# Mutating an antibody Fv against an Actinosynnema carrier domain

The target is a carrier domain-containing protein from Actinosynnema.

Target sequence: MTIQKITEDAAAERVALVWERALKVSPVAHDADFLSLGGNSLLLLSIITEVEDVFDVELDVDEVVEDLTVAGMARVVARTAG

Starting Fv, numbered sequentially along each chain: VH: QVQLQESGPGLVKPSETLSLTCTVSGGSSSGGVDYWGWIRQPPGKGLEWIGSIYNRGRTLYNPSLKSRVTISVDTSKNQFSLKMNSMTAADTAVYYCARFVYEEDRYGKGGTFIYKSYWGQGTLVTVSS VL: QSALTQPPSVSGAPGQRVAISCTGSSANIGANDPVHWYQQLPRTAPKLLIYGNSKRPSGVPDRFSGSQSGTSASLVITGLQPEDEADYFCQSFGAGGLYLVFGTGTKVTVL

Modelled complex:
Amino acid sequence: MTIQKITEDAAAERVALVWERALKVSPVAHDADFLSLGGNSLLLLSIITEVEDVFDVELDVDEVVEDLTVAGMARVVARTAG
Amino acid sequence: QVQLQESGPGLVKPSETLSLTCTVSGGSSSGGVDYWGWIRQPPGKGLEWIGSIYNRGRTLYNPSLKSRVTISVDTSKNQFSLKMNSMTAADTAVYYCARFVYEEDRYGKGGTFIYKSYWGQGTLVTVSS
Amino acid sequence: QSALTQPPSVSGAPGQRVAISCTGSSANIGANDPVHWYQQLPRTAPKLLIYGNSKRPSGVPDRFSGSQSGTSASLVITGLQPEDEADYFCQSFGAGGLYLVFGTGTKVTVL
Repeated sequence: MTIQKITEDAAAERVALVWERALKVSPVAHDADFLSLGGNSLLLLSIITEVEDVFDVELDVDEVVEDLTVAGMARVVARTAG
Repeated sequence: QVQLQESGPGLVKPSETLSLTCTVSGGSSSGGVDYWGWIRQPPGKGLEWIGSIYNRGRTLYNPSLKSRVTISVDTSKNQFSLKMNSMTAADTAVYYCARFVYEEDRYGKGGTFIYKSYWGQGTLVTVSS
Repeated sequence: QSALTQPPSVSGAPGQRVAISCTGSSANIGANDPVHWYQQLPRTAPKLLIYGNSKRPSGVPDRFSGSQSGTSASLVITGLQPEDEADYFCQSFGAGGLYLVFGTGTKVTVL
């Protein structure tokens, strides 16, 4: 049985595109702070929903809010998918 | 013409579990965030958010209540429910179900939303022996 | 998780201006989350009055206005009417998250 595991780096590339679309800002650095980019809780809900669809996962929101960067969200994606 | 109606017992004994149901009628797909919540208000006091279900049935809870609250949805009946364990006199309140709809404001800055809220009439729950 | 702070009461005569403050922190109002305001008449559910800091839903008179600056928001009622006597609540989201937080509430009395 072959198990495919998405890396944090690969997840981050796709997560960044979701952030760019939602925030209407491009490019989004993987370590850029969500709130500094103009993010808010409603945008975060939209981003989480789209990321869950893209990766077919269910993210723990409490873990996501611990590090509101593209890299932080990608880490939760990789941990959840792995 | 979105309408919400709470149903359930008005009297609960201490240490028992409260179980309420909200029936949602009307409404349509908005393409935005659709957020179904429970809020309570002790007599003469302010509003306290208990928890919510959004979009795909994901739940969010007030951290102060999270250990004893469960919110669930029955899509076949267009209902969502609240269970709250270990009730005490401090939990006596009017309990509201509410629906919040957030739609992107296409004429505003990025990150702005049109917001709509719909509330049930509220149901008084008294915790007493 | 802290409530947003509001004065417990304000009062004014008909035709006057009253203002209601809603004080939060950098973890909620100061973190880009918009403030919504609700009017609650006695024994009724809250009704949305202002959303997105300053926008009025259809049917809300323009004597109601809202603003936000820093970690605080304000609701202003001009031309105060007897029917404005009600409780008013602000609402935003809690720190770092998606949790709704309400203000402590303000009773408006029309003298």

The structures and binding effects described here, however plausible, are computed predictions and not measurements.

## Heavy Y54Q/light Y99G

Following heavy Y54Q/light Y99G, the complex shows essentially unchanged predicted binding. Glutamine rests against target L45 as the tyrosine does, so this contact does not seem to need a ring. Glycine gives up the hydrogen bond from light Y99 to target D62 without evident net cost. The starting design remains the incumbent, the best design so far and the parent of the next mutant.

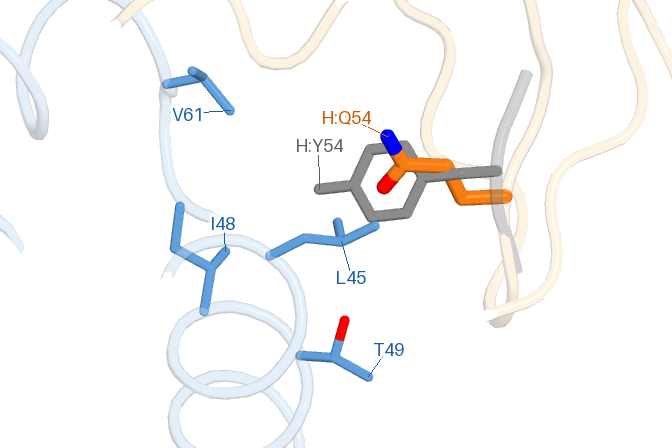
Heavy Y54Q near target L45, I48, T49 and V61, with the old side chain gray, the new one orange and target residues blue. These views use one predicted model apiece and draw its polar contacts as dashes; the text counts only contacts that most of the models share.

## Heavy L60T/heavy G110R

For this binder, heavy L60T/heavy G110R is predicted to be roughly neutral. The smaller, polar threonine loses leucine's contact with target V61, while arginine lies against target K24, which glycine only grazes. The loss and gain may cancel, or both may matter little. Neither mutation is kept.

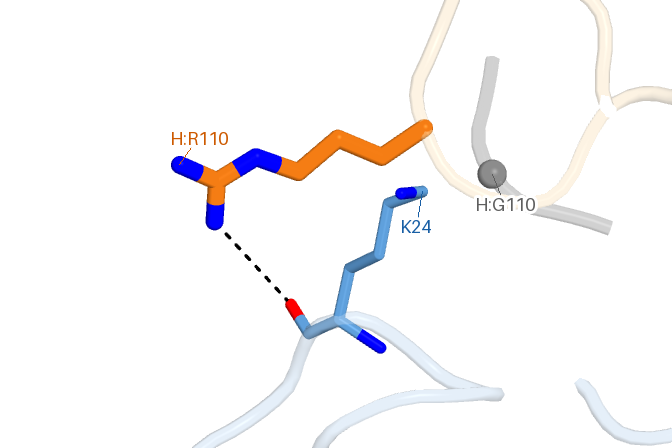
Heavy G110R beside target K24.

## Heavy L60F/light A95I

The heavy L60F/light A95I mutant has higher predicted affinity than the incumbent. Phenylalanine trades leucine's contact with target V61 for one with L45. Light A95 has no stable partner, whereas isoleucine packs against target S41 and L68 and hydrogen-bonds to S41 through its backbone, a bond that light G97 gives up. The larger side chains probably bury more nonpolar surface, although their contributions cannot be separated. This mutant becomes the incumbent.

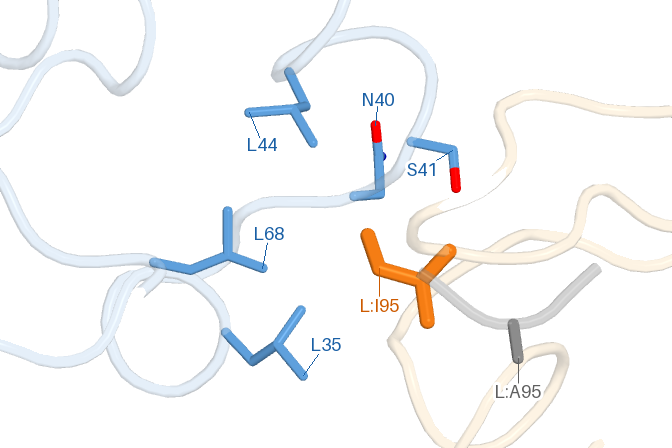
Light A95I near target L35, S41, L44 and L68, with the old binder superposed on the new pose.

## Heavy Y54M/heavy R56V

Heavy Y54M/heavy R56V yields a binder predicted to be about equivalent to the incumbent. Flexible, nonpolar methionine preserves the contact with target L45, and neither arginine nor valine at heavy 56 engages the target consistently. Heavy F113 picks up a contact with target L42, with no evident benefit. The incumbent stands.

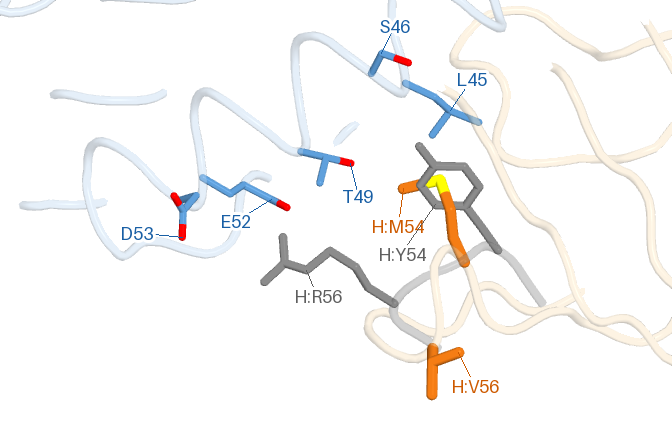
Heavy Y54M/heavy R56V near target L45, S46, T49, E52 and D53.

## Heavy R58K/light N32G

With heavy R58K/light N32G in place, the Fv is expected to bind less well. Lysine keeps the salt bridge to target E52 but lacks arginine's hydrogen bond to the L59 backbone. Glycine removes the amide that bonds to the backbone of target L35 and G39, and light A31 slips off L35. A new bond from heavy Y54 to the target S46 backbone apparently cannot compensate. Both mutations are discarded.

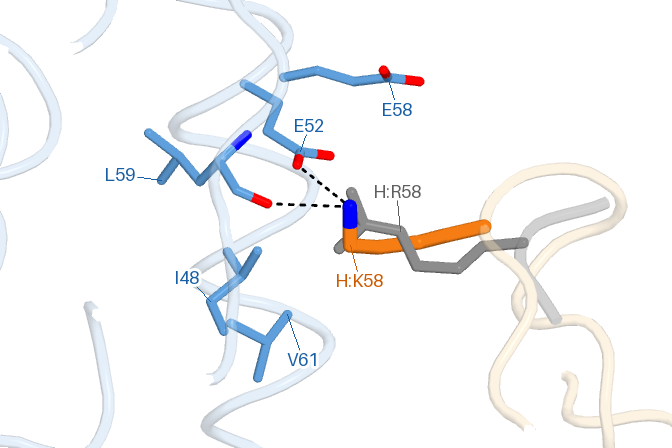
Heavy R58K near target I48, E52, E58, L59 and V61.

## Heavy R56L/light D33H

Following heavy R56L/light D33H, the complex shows impaired predicted binding. The mutant cannot be placed reliably on the target, so only the old contacts offer clues. Heavy R56 has no lasting contact, whereas light D33 hydrogen-bonds to both the backbone and side chain of target S41. A bulky histidine ring may fit that site poorly. The incumbent is retained.

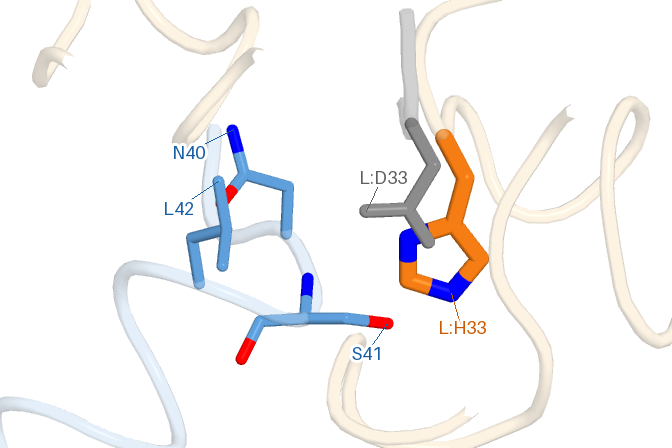
Light D33H near target N40, S41 and L42, with the mutant superposed on the incumbent's pose.

## Heavy Y54I/light N32T

For this binder, heavy Y54I/light N32T is predicted to hinder binding, and no dependable bound structure emerges. In the incumbent, heavy Y54 touches target L45 and light N32 bonds to the backbone of target L35 and G39. Threonine may be too short to reproduce those bonds, though isoleucine could also contribute to the loss. Neither is carried forward.

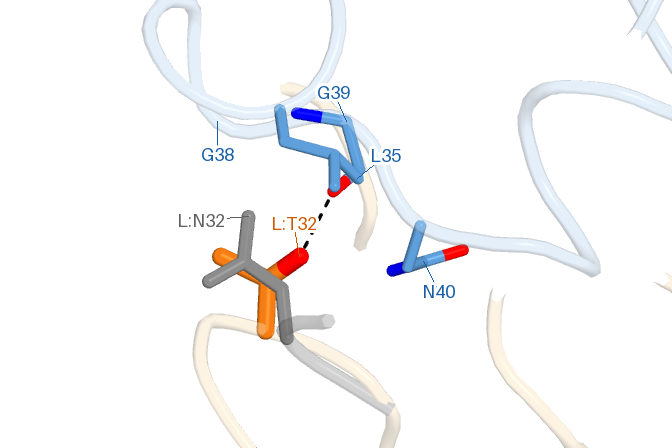
Light N32T near target L35, G38, G39 and N40.

## Heavy Y54Q/heavy R58Y

The heavy Y54Q/heavy R58Y mutant has lower predicted affinity than the incumbent, and its placement is uncertain. Heavy Y54Q preserves the target L45 contact in an earlier, neutral mutant, so suspicion falls on heavy R58Y. Uncharged tyrosine cannot replace the salt bridge to target E52 and may also miss the L59 backbone. The pair is dropped.

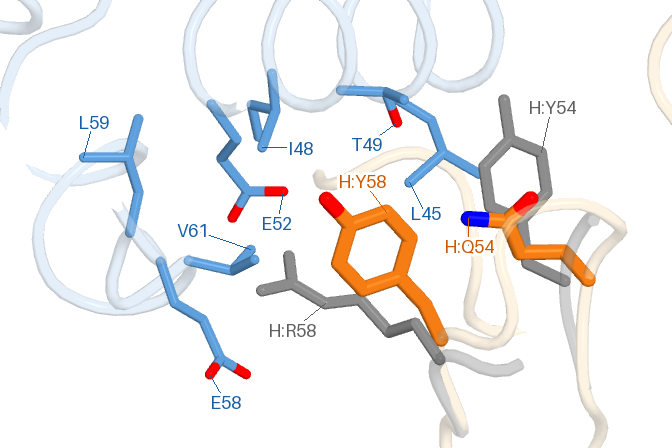
Heavy Y54Q/heavy R58Y near target L45, T49, E52 and L59, with the mutant superposed on the incumbent's pose.

## Light D33N/light F93H

Light D33N/light F93H yields a binder predicted to be tighter. Asparagine retains aspartate's hydrogen bonds to target S41, while histidine only brushes S41 and L42, against which phenylalanine packs. Light P34 gains contact with target L42, and the light G94 backbone bonds to target S41. Meanwhile, light I95 and L98 lose packing against target S41 and V61, respectively.

These exchanges do not clearly explain the gain, although a neutral amide may cost less to bury than a carboxylate. This mutant becomes the incumbent.

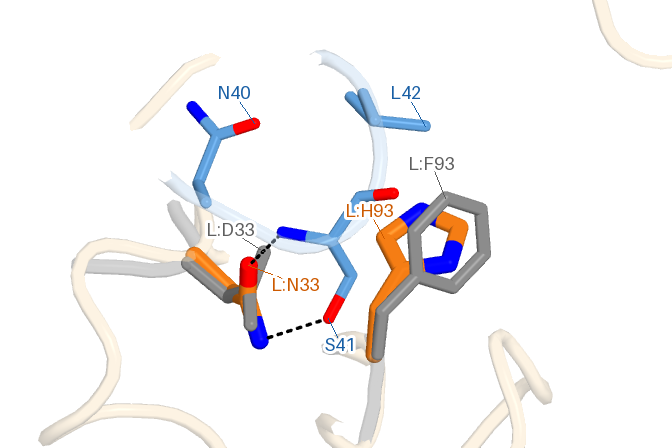
Light D33N/light F93H near target N40, S41 and L42.

## Heavy Y54V/heavy Y102T

With heavy Y54V/heavy Y102T in place, the Fv is expected to bind more weakly. Valine still meets target L45, but threonine loses tyrosine's contact with L42. The Fv shifts, bringing heavy V33 onto target L42 and heavy K66 against target D62 and into a salt bridge with D60. Light A31 and N32 lose their hold on the target's L35–G39 segment, which may outweigh those gains. The incumbent stays.

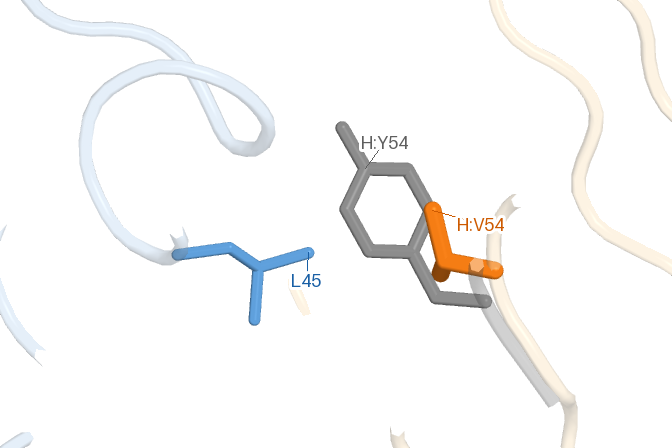
Heavy Y54V beside target L45, with the old binder superposed on the new pose.

## Heavy G111F/light A31I

Following heavy G111F/light A31I, predicted binding is severely impaired, and the complex has no trustworthy arrangement. In the incumbent, heavy G111 skims target K24 and light A31 rests on target L35. Both replacements add bulk where there may be little room, and losing glycine could also distort the heavy CDR3 loop. The mutant is discarded.

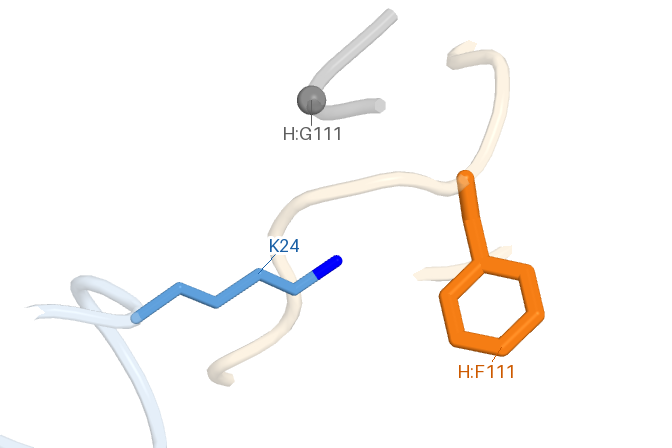
Heavy G111F beside target K24, with the mutant superposed on the incumbent's pose.

## Heavy Y102L/light N33Y

For this binder, heavy Y102L/light N33Y is predicted to hinder binding greatly, and its new contacts cannot be assigned. Leucine could in principle replace tyrosine's packing against target L42. A large ring at light 33 is harder to reconcile with asparagine's close hydrogen bonds to target S41, and recalls the earlier loss with histidine there. Neither mutation is kept.

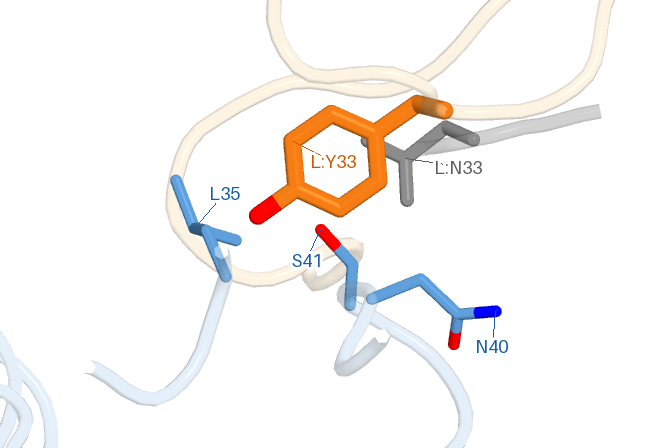
Light N33Y near target L35, N40 and S41, with the mutant superposed on the incumbent's pose.

## Heavy Y102I/heavy T112L

The heavy Y102I/heavy T112L mutant has higher predicted affinity than the incumbent. Isoleucine maintains the contact with target L42. Heavy 112, previously unengaged, now lays a leucine against target L42 and L43 and bonds to N40 through its backbone. The Fv shifts so that heavy Y35 meets target L45 and heavy Y54 touches and hydrogen-bonds to target S46, while light P34 leaves target L42. Fuller coverage of the target's leucines plausibly explains the joint gain. This mutant becomes the incumbent.

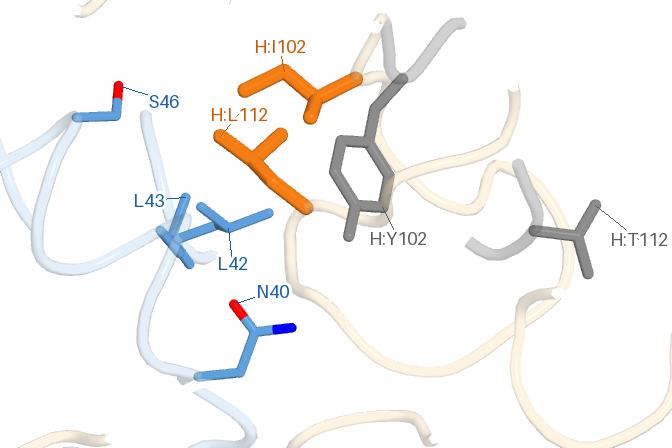
Heavy Y102I/heavy T112L near target N40, L42, L43 and S46, with the old binder superposed on the new pose.

## Heavy V33N/light G94D

Heavy V33N/light G94D yields a binder computed to be tighter. Heavy 33 has no persistent target contact before or after, and light 94 only grazes target S41 as either glycine or aspartate. Light H93 now packs against S41, but the contacts otherwise leave the gain unexplained. Both mutations pass into the new incumbent.

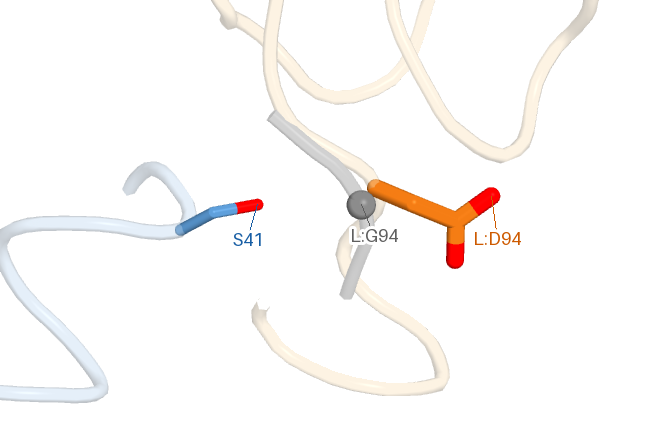
Light G94D beside target S41.

## Light N32D/light L98T

With light N32D/light L98T in place, the Fv is expected to bind far worse, and it finds no convincing position on the target. Light N32 touches target N40 and bonds to the L35 and G39 backbone, but aspartate lacks its hydrogen-bond donor. Light L98 spans target S41, L44, L45 and V61, a mostly nonpolar patch that threonine would probably cover poorly. Either change could be responsible, and both are dropped.

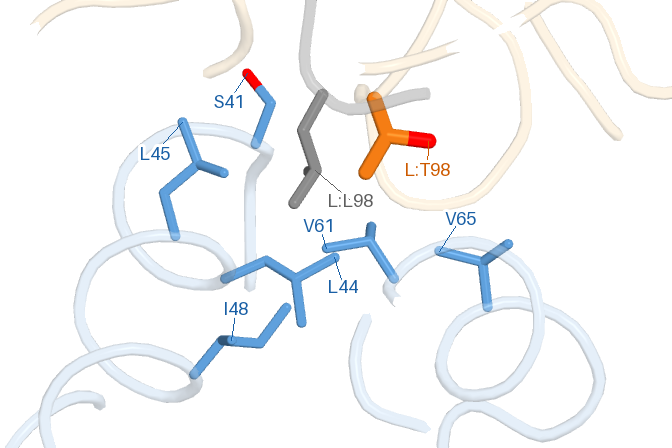
Light L98T near target S41, L44, L45, I48, V61 and V65.

## Heavy R58F/light N33A

Following heavy R58F/light N33A, the complex shows greatly impaired predicted binding. Phenylalanine lies against target L45, I48, E52 and V61, but forfeits arginine's salt bridge to E52 and bond to the L59 backbone. Alanine loses the bonds to target S41 and scarcely reaches N40, and the light I95 backbone also releases S41. Nonpolar packing seems a poor substitute for these polar anchors. The incumbent is unchanged.

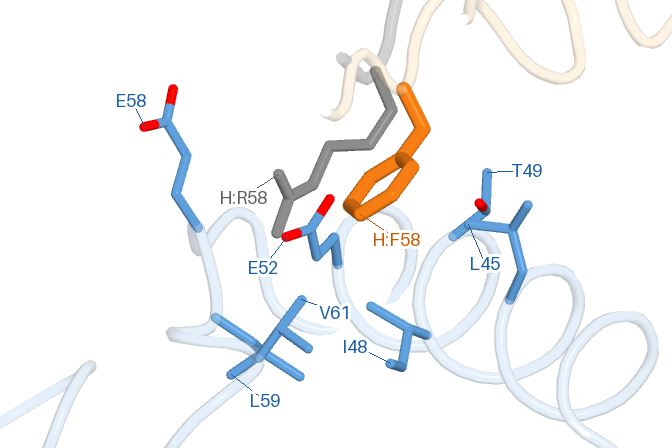
Heavy R58F near target L45, I48, E52, L59 and V61.

## Heavy R58K/light A31L

The heavy R58K/light A31L mutant has far lower predicted affinity than the incumbent. Lysine keeps arginine's interactions with target T49, E52 and L59 but no longer touches E58. Leucine, like alanine, rests on target L35, while light N32 and I95 lose packing against target N40 and L44, respectively. Extra bulk may displace the light-chain loops, but these modest changes do not fully explain so large a drop. The mutant is discarded.

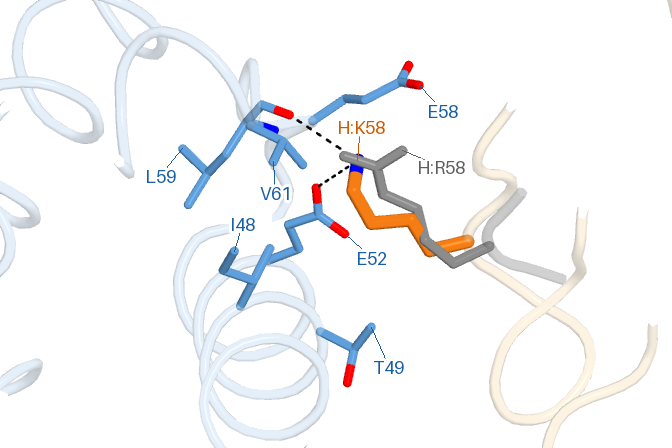
Heavy R58K near target T49, E52, E58 and L59.

## The resulting design

The best design carries heavy V33N/L60F/Y102I/T112L and light D33N/F93H/G94D/A95I. It is predicted to bind far better than the starting Fv, and its interface is modelled with moderate confidence.

Final Fv: VH: QVQLQESGPGLVKPSETLSLTCTVSGGSSSGGNDYWGWIRQPPGKGLEWIGSIYNRGRTFYNPSLKSRVTISVDTSKNQFSLKMNSMTAADTAVYYCARFVIEEDRYGKGGLFIYKSYWGQGTLVTVSS VL: QSALTQPPSVSGAPGQRVAISCTGSSANIGANNPVHWYQQLPRTAPKLLIYGNSKRPSGVPDRFSGSQSGTSASLVITGLQPEDEADYFCQSHDIGGLYLVFGTGTKVTVL

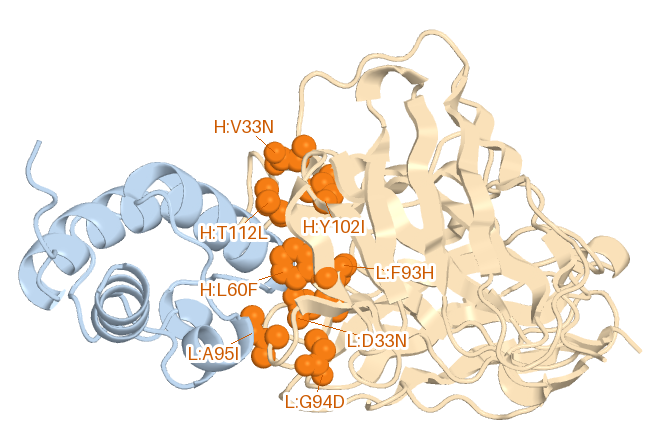
The whole final complex, with the target pale blue, the binder pale orange and side chains that differ from the start as orange spheres.

## What this target wants from a binder

Because the mutations come in pairs, preferences at single positions are inferences. The predictions favor precise polar anchors: asparagine at light 32 for the backbone of target L35 and G39, asparagine at light 33 for target S41, and arginine at heavy 58 for target E52 and the L59 backbone. Heavy E104 forms a salt bridge with target K24, although its importance is untested.

Around these anchors, the predictions favor nonpolar cover for the target's leucine-rich surface. Heavy I102 and L112 meet target L42, with L112 also reaching L43. Heavy F60 and light L98 cover target L45 and V61, and light I95 lies against target L35, S41, L44 and L68. Heavy 54, beside target L45, appears more permissive, accepting glutamine or methionine in neutral mutants.

The changes to avoid are those that recur with weaker predicted binding: replacing heavy R58, even with lysine; replacing light N32; putting a ring or alanine at light 33; and enlarging light A31. On thinner evidence, the predictions also disfavor bulk at heavy 111 and a small polar side chain at heavy 102 or light 98.